The target was the ribosomal subunit interface protein from the Parcubacteria group.

Target sequence: MHISIKAQKYQLTPLTEALLEEKLAAPLRLLGEDSERALLEIEIENAPPEGRSSEPCRLVARLIVNGDVFRAEAVKPTPESAADKVRSELEAEIRHSRGRAHKLWKRGRAAVKDMLRFGR

Starting binder: MVERAAELVYKFKRGRLTAAERAELDRIFADWRRRAGPDLPDDDRNLPPEQAKMRAVFRLYQRYRAQ

A model of the two together, with the target as the first chain:
């Protein structure tokens, strides 16, 4: 698994970086073996404040695995709260995609894309 | 204390953690475990914020060690 964090006009401490990395790695548990090949791109920046901002943190995460891209975005007061929201949305997107793929396999269309995979 | 632990974990990842710094990191995690007690809730929302942060840093460290 490869994680990339890009901060634009936002200073990350080692603690904040560790918290983002650990929280946003949680959706990878839904990927099983594919998590080893996943790329997680994280962008964090100051949200455009209108004179004062109670929610200055904009966080965008893109999870790239096997040609699929799962993306979530949140604007929150802290990087930690933004990461919690983004994590939840990524998990939901992964579960939704897996449900759809599972239904396609049951109808036999899996043979076109994944003929080399044996069962599980 | 959690800030220092995070600094040391990234030094470990980069291969720059000295023996003295490793001992310091071990003491930080040992102190945390002693204060947290034996039954930590699984949900971070049921932990005081500083405990939840330290657990996250510890889990990150374990992940790097497994690589």
């Amino acid at each position: 698994m490869h994680i990339s964090i890009k901060a634009q006009k936002y200073q990350l401490t080692p603690l904040t970086e560790a918290l983002l990395e650990e929280k946003l790695a949680a959706p990878l548990r839904l990927l099983g073996e594919d998590s080893e090949r996943a790329l997680l791109e994280i962008e964090i920046e100051n949200a455009p404040p209108e004179g004062r901002s109670s929610e200055p943190c904009r966080l965008v995460a893109r999870l790239i695995v096997n040609g699929d891209v799962f993306r979530a975005e949140a604007v929150k007061p802290t990087p930690e709260s933004a990461a919690d929201k983004v994590r939840s949305e990524l998990e939901a997107e992964i579960r939704h995609s897996r449900g759809r793929a599972h239904k396609l396999w049951k109808r036999g269309r899996a043979a076109v894309k994944d003929m080399l995979r044996f069962g599980r | 204390m959690v800030e220092r632990a995070a600094e040391l974990v990234y030094k470990f990842k980069r291969g720059r953690l000295t023996a003295a710094e490793r001992a310091e990191l071990d003491r930080i995690f040992a102190d945390w475990r002693r204060r947290a007690g034996p039954d930590l809730p699984d949900d971070d929302r049921n932990l005081p914020p500083e405990q939840a942060k330290m657990r996250a840093v510890f889990r990150l460290y374990q992940r790097y060690r497994a690589q």

None of these binders was ever made or tested; every structure and binding effect is a computed prediction.

## Step 1: Ala56→Leu

We began with Ala56→Leu, in the binder's third helix, where alanine rested against the target's Glu22. Predicted affinity went sharply down. No reliable bound arrangement emerged, perhaps because the surrounding side chains left too little room for leucine. The starting design remained the incumbent, our best so far.

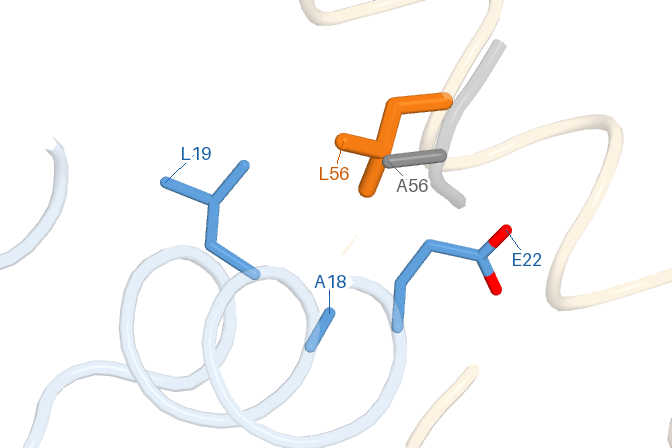
Ala56→Leu beside target Ala18, Leu19 and Glu22, with the old side chain gray, the new one orange and target residues blue. Throughout, dashed lines are the polar contacts of just the one model drawn; a bond that most other predictions lack is treated as absent in the text.

## Step 2: Glu3→Tyr and Tyr10→Met

In the binder's first helix, Glu3 touched target Leu15, while Tyr10 lay against target Pro14, Glu17 and Ala18, hydrogen-bonding to Glu21 and the Ala18 backbone. When Glu3→Tyr and Tyr10→Met were introduced, predicted binding held about steady, and the incumbent stayed.

Both replacements kept the packing, but methionine lost the hydrogen bonds. New salt bridges, from binder Lys13 and Arg14 to target Glu21 and Glu17 respectively, may have compensated.

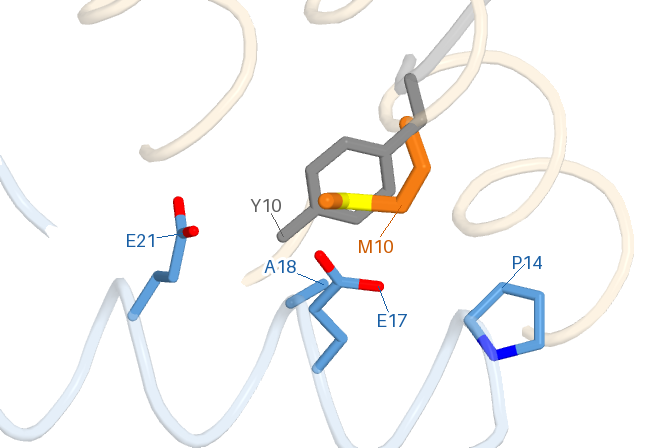
Tyr10→Met beside target Pro14, Glu17, Ala18 and Glu21.

## Step 3: Ala56→Glu

Ala56→Glu returned to the alanine facing target Glu22. With this mutation, the binder was expected to bind far less strongly. It found no convincing placement, plausibly because two negative charges now faced each other.

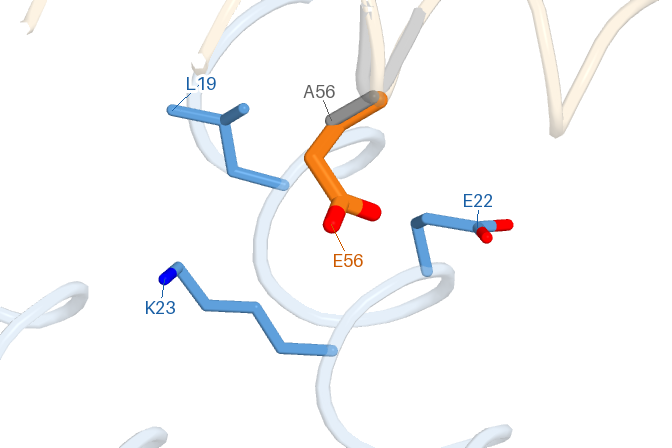
Ala56→Glu overlaid on the incumbent's pose, near target Leu19, Glu22 and Lys23.

## Step 4: Ala56→Lys and Leu60→His

Ala56→Lys offered target Glu22 the opposite charge, while Leu60→His, a helical turn along, replaced a leucine touching target Ala18 and Glu21. The affinity prediction came back far lower. Without a dependable complex to inspect, neither mutation could be singled out.

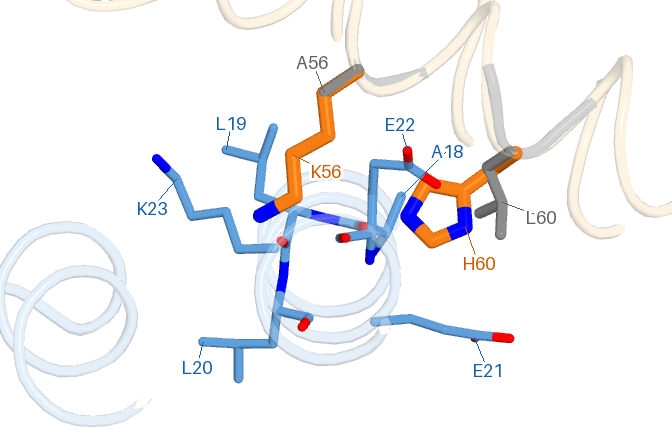
Ala56→Lys and Leu60→His overlaid on the incumbent's pose, along target Ala18 through Lys23.

## Step 5: Leu60→Met and Arg63→Glu

Binder Leu60 sat against target Ala18 and Glu21, and binder Arg63 touched target Met1 and formed a salt bridge with Glu22. When Leu60→Met and Arg63→Glu entered the incumbent, modelled binding declined steeply, leaving no clear interface. The charge reversal may have turned attraction into repulsion, though methionine's share was unknown.

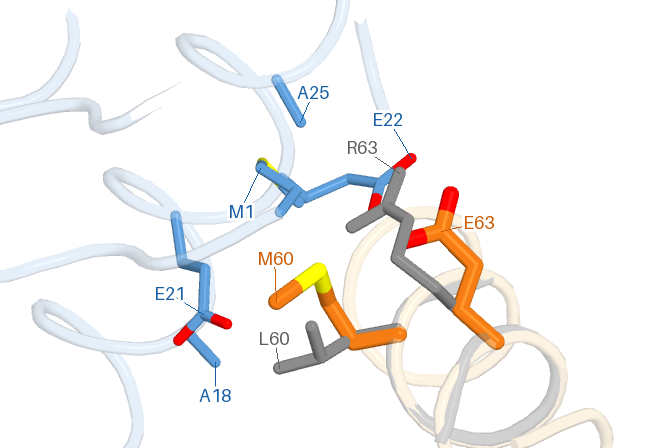
Leu60→Met and Arg63→Glu overlaid on the incumbent's pose, near target Met1, Ala18, Glu21 and Glu22.

## Step 6: Ala6→Arg and Tyr64→Asn

Binder Ala6 nestled against target Pro14 and Leu15, and binder Tyr64 hydrogen-bonded to target Glu21. Given Ala6→Arg and Tyr64→Asn, the binder was predicted to hold much more weakly, with no settled position. Arginine may have been too bulky, asparagine too short, or both.

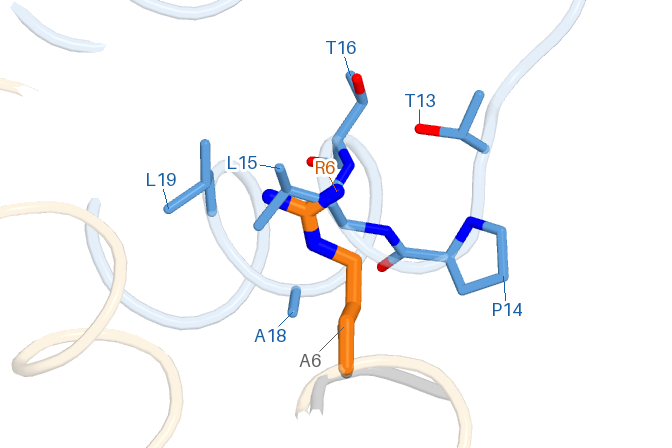
Ala6→Arg overlaid on the incumbent's pose, near target Pro14, Leu15 and Ala18.

## Step 7: Met54→Phe and Arg55→Leu

Met54→Phe and Arg55→Leu changed two third-helix residues that had no consistent contact with the target. Predicted affinity went up, and this became the incumbent.

The new side chains made no lasting contact either. However, Asp44 in a binder loop gained salt bridges to target Lys23 and Arg87, while also approaching the like-charged Asp84. The pair may have repositioned that loop through the binder's own packing, but the contacts did not show how.

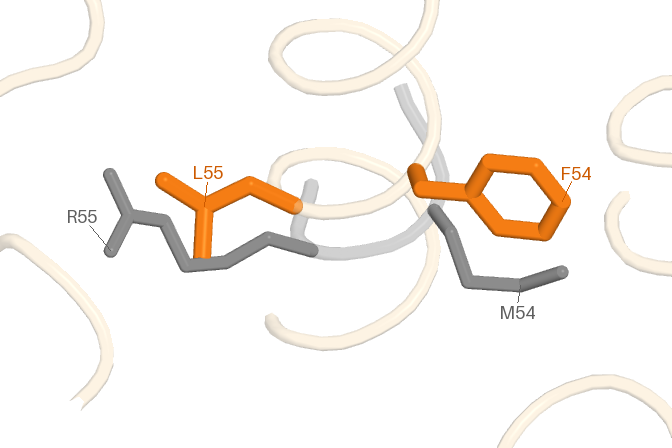
Met54→Phe and Arg55→Leu, with no target residue near enough to draw.

## Step 8: Lys53→Arg

Binder Lys53, on the third helix, leaned against target Leu19 and Glu80. When Lys53→Arg was introduced, predicted binding improved, and the mutation was carried forward.

Arginine kept the contact with target Leu19, added Leu15 and formed a salt bridge with Glu80. Its longer reach and broad charged tip probably let it meet the acid while lying along the leucines.

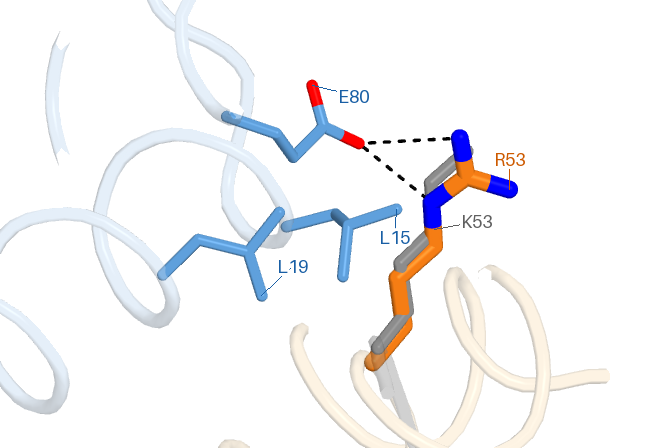
Lys53→Arg beside target Leu15, Leu19 and Glu80.

## Step 9: Glu3→Ile and Arg59→Gln

Glu3→Ile and Arg59→Gln altered residues touching target Leu15 and Glu22, respectively. So edited, the binder was expected to bind far less strongly, and its placement became uncertain. Removing a positive charge beside the target's glutamate was one possible cause, though the mutations were not separated.

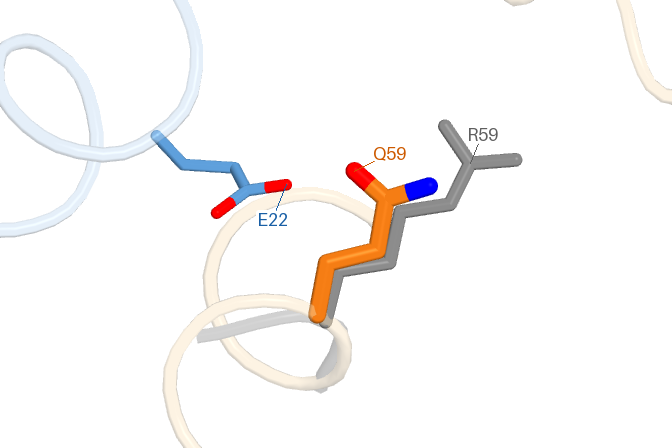
Arg59→Gln overlaid on the incumbent's pose, near target Glu22.

## Step 10: Glu3→Tyr and Ala6→Asp

Glu3→Tyr and Ala6→Asp changed two neighbours of target Leu15, the alanine also touching Pro14. The affinity forecast was sharply down, with no trustworthy complex. Since binder Tyr3 had been tolerated in step 2, suspicion fell on aspartate, whose charge would sit poorly against a nonpolar patch.

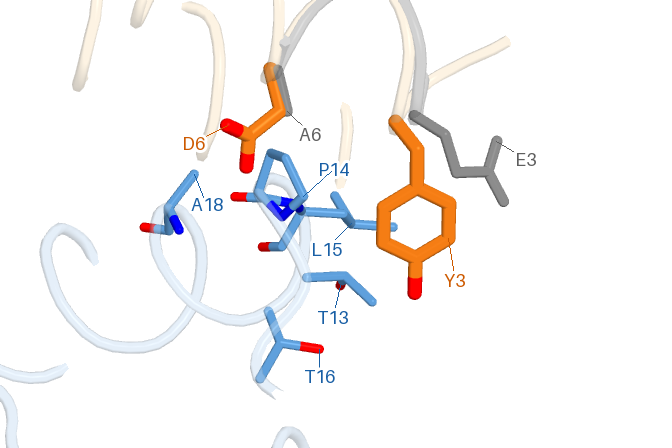
Ala6→Asp and Glu3→Tyr overlaid on the incumbent's pose, near target Thr13, Pro14 and Leu15.

## Step 11: Ala6→Leu and Arg53→Lys

Ala6→Leu enlarged the residue facing target Pro14 and Leu15, and Arg53→Lys removed the arginine spanning target Leu15, Leu19 and Glu80. When both went into the incumbent, computed binding fell steeply, without a well-defined interface. The reversion undid an earlier gain, and leucine may also have crowded position 6.

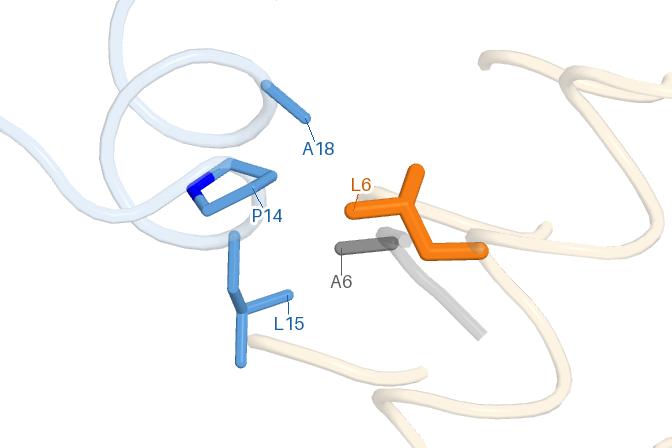
Ala6→Leu beside target Pro14, Leu15 and Ala18.

## Step 12: Arg59→Trp and Tyr64→Arg

Binder Arg59 rested on target Glu22, and binder Tyr64 hydrogen-bonded to target Glu21. With Arg59→Trp and Tyr64→Arg, the design was predicted to bind much less tightly. No credible arrangement remained to show whether tryptophan's bulk, the relocated charge or the missing tyrosine mattered.

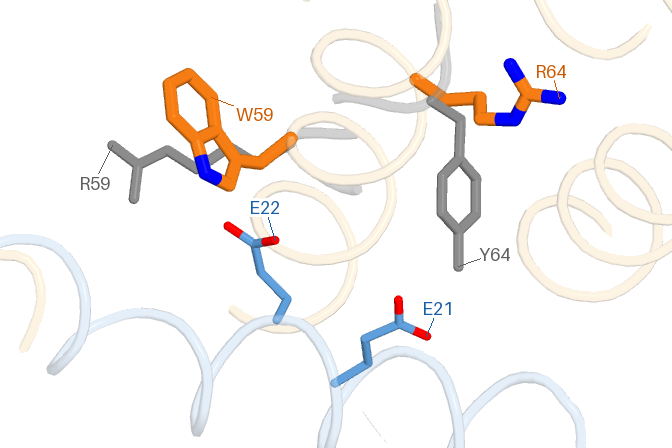
Arg59→Trp and Tyr64→Arg overlaid on the incumbent's pose, near target Glu21 and Glu22.

## Step 13: Glu3→Arg and Arg63→Gly

Glu3→Arg reversed a charge beside target Leu15, and Arg63→Gly removed the salt-bridge partner of target Glu22. Modelled affinity came out far lower, and the binder could not be placed reliably. As in step 5, losing the bridge was a plausible contributor, and glycine also tends to loosen helices.

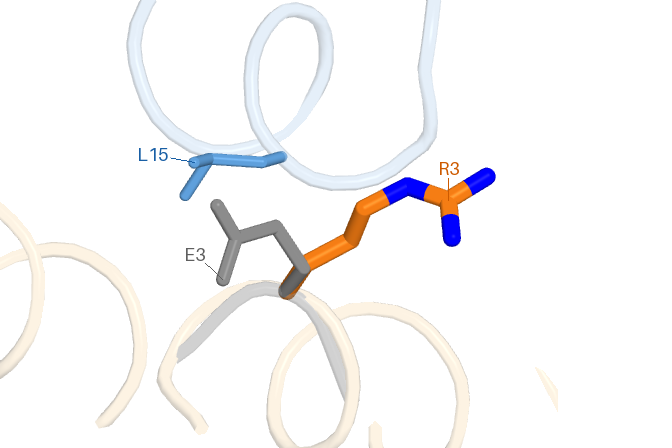
Glu3→Arg overlaid on the incumbent's pose, near target Leu15.

## Step 14: Ala56→Lys

Ala56→Lys now came alone, at the alanine against target Glu22. When it was introduced, predicted binding declined sharply, with no convincing complex. Both charges had now fared badly here, suggesting a cramped site unsuited to charged groups. Target Lys23 may also have repelled the lysine.

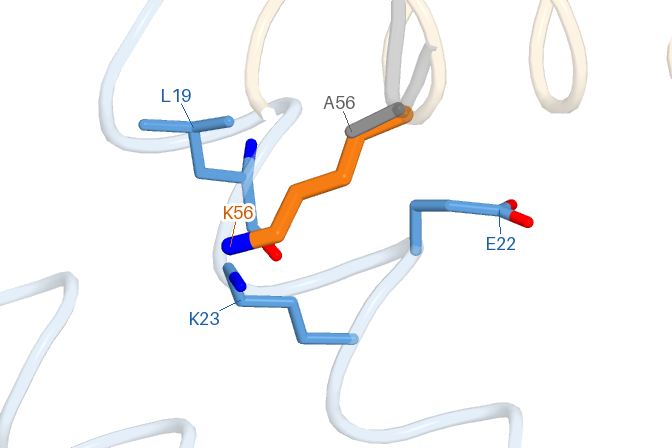
Ala56→Lys overlaid on the incumbent's pose, near target Leu19, Glu22 and Lys23.

## Step 15: Ala6→Tyr

Ala6→Tyr put an aromatic ring where a methyl group had met target Pro14 and Leu15. Thus changed, the binder was expected to bind far more weakly, and its position was unresolved. This mutation isolated position 6, and it supported the inference that only a small side chain fitted there.

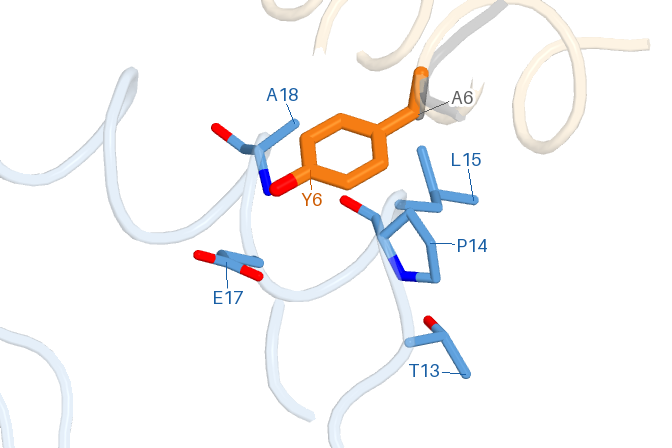
Ala6→Tyr overlaid on the incumbent's pose, near target Pro14, Leu15 and Ala18.

## Step 16: Tyr10→Glu and Asp44→Ser

Tyr10→Glu replaced the ring contacting target Pro14, Glu17, Ala18 and Glu21, while Asp44→Ser removed the acid bridging target Lys23 and Arg87. Predicted affinity dropped a long way, and no dependable interface appeared. Electrostatics could explain harm from either, since an acid arrived among acids and another departed from between bases.

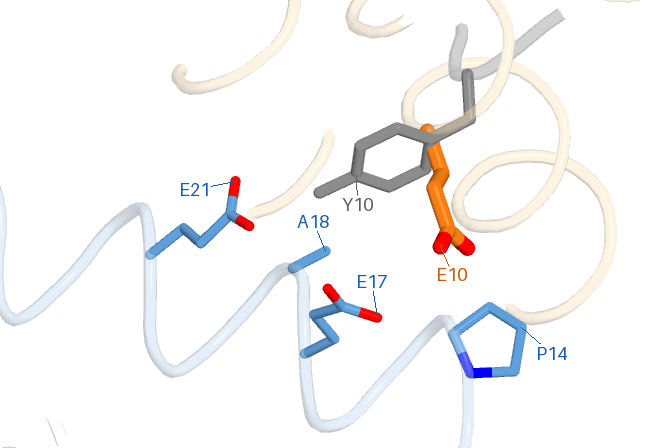
Tyr10→Glu beside target Pro14, Glu17, Ala18 and Glu21.

## Step 17: Tyr10→Arg and Ala56→Val

Tyr10→Arg gave that same tyrosine site a positive charge, and Ala56→Val modestly enlarged the residue against target Glu22. When the pair was introduced, computed binding held roughly level, so neither was kept.

Binder Arg10 traded tyrosine's packing and hydrogen bonds for a salt bridge to target Glu17, while binder Val56 touched target Leu19, Glu22 and Lys23. Among other shifts, binder Arg63 gained a bridge to target Glu21, and binder Arg53 left target Leu15. Gains and losses apparently cancelled.

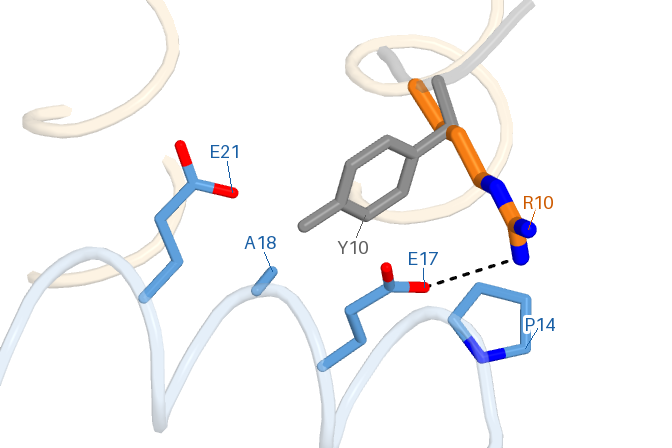
Tyr10→Arg beside target Pro14, Glu17, Ala18 and Glu21.

## Step 18: Arg53→Leu and Leu60→His

Binder Arg53 reached target Leu15, Leu19 and Glu80, and binder Leu60 met target Ala18 and Glu21. With Arg53→Leu and Leu60→His, the binder was predicted to bind far less strongly.

Histidine retained the packing and added a hydrogen bond to target Glu22, but the new leucine kept only target Leu19. Binder Glu7 and Tyr10 also lost contacts. Losing the bridge to target Glu80 probably hurt, although histidine could not be cleared.

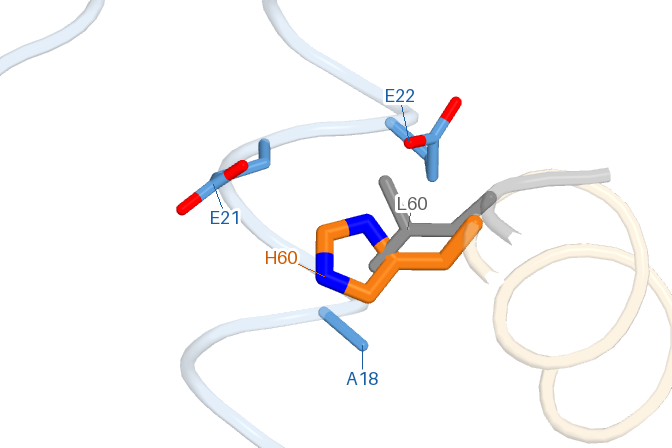
Leu60→His beside target Ala18, Glu21 and Glu22.

## Step 19: Ala56→Leu and Leu60→Ala

Ala56→Leu and Leu60→Ala swapped the small residue facing target Glu22 with the large one facing target Ala18 and Glu21. Predicted affinity went up, and this became the incumbent.

Binder Leu56 spread across target Leu19, Glu22 and Lys23, and binder Ala60 touched target Glu22. Binder Lys13 gained bridges to target Glu17 and Glu21, although binder Glu7 and Tyr10 gave up contacts.

Why had leucine fared so differently in step 1? Shrinking position 60 plausibly let the helix settle with its bulk at 56, though the intervening mutations at 53 to 55 may also have helped.

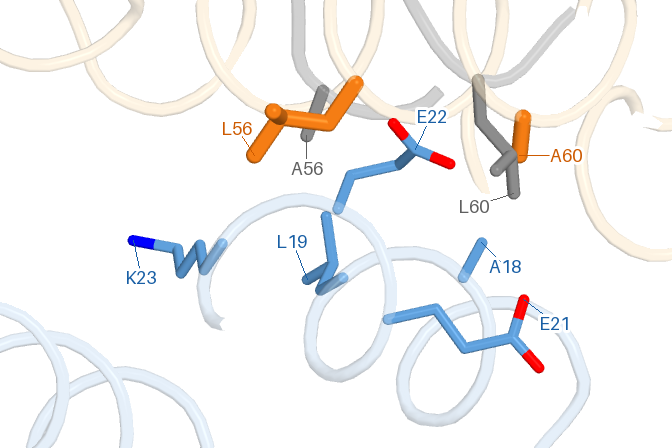
Ala56→Leu and Leu60→Ala beside target Ala18, Leu19, Glu21, Glu22 and Lys23.

## What the predictions favored

That incumbent was the best design overall, predicted to bind far better than the start. It carried Lys53→Arg, Met54→Phe, Arg55→Leu, Ala56→Leu and Leu60→Ala.

Final binder: MVERAAELVYKFKRGRLTAAERAELDRIFADWRRRAGPDLPDDDRNLPPEQARFLLVFRAYQRYRAQ

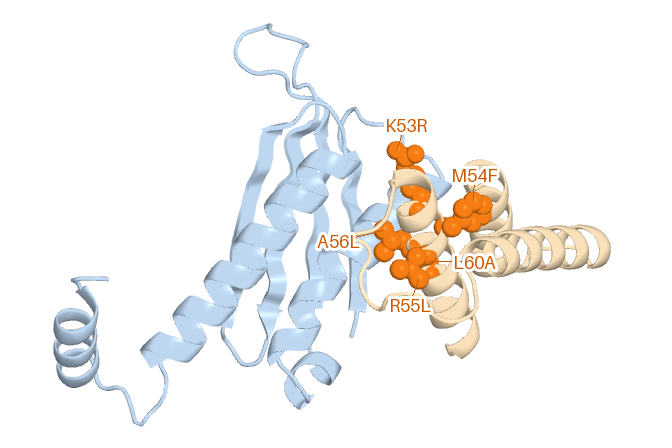
The final complex, with the target pale blue, the binder pale orange and the side chains changed from the start as orange spheres.

So what did this target want? The predictions favored close nonpolar packing, with binder Val2 and a small Ala6 against the target's Pro14 and Leu15 patch. They favored leucine at binder position 56 when paired with alanine at 60, and, away from the interface, Phe54 and Leu55 together.

Around that packing, they favored complementary polar groups. The target's acidic Glu17, Glu21 and Glu22 were met by binder Lys13, Arg59, Arg63 and Tyr64. Binder Arg53 paired with target Glu80, binder Asp44 with target Lys23 and Arg87, and binder Arg45 with target Glu91. Binder position 10 was more forgiving, accepting methionine or arginine in paired mutations.

The predictions argued against larger residues at binder position 6, charge at 56, and leucines at both 56 and 60. Less certainly, because those mutations came in pairs, they also discouraged placing acids opposite the target's glutamates or giving up the salt bridges made by binder positions 44, 53 and 63.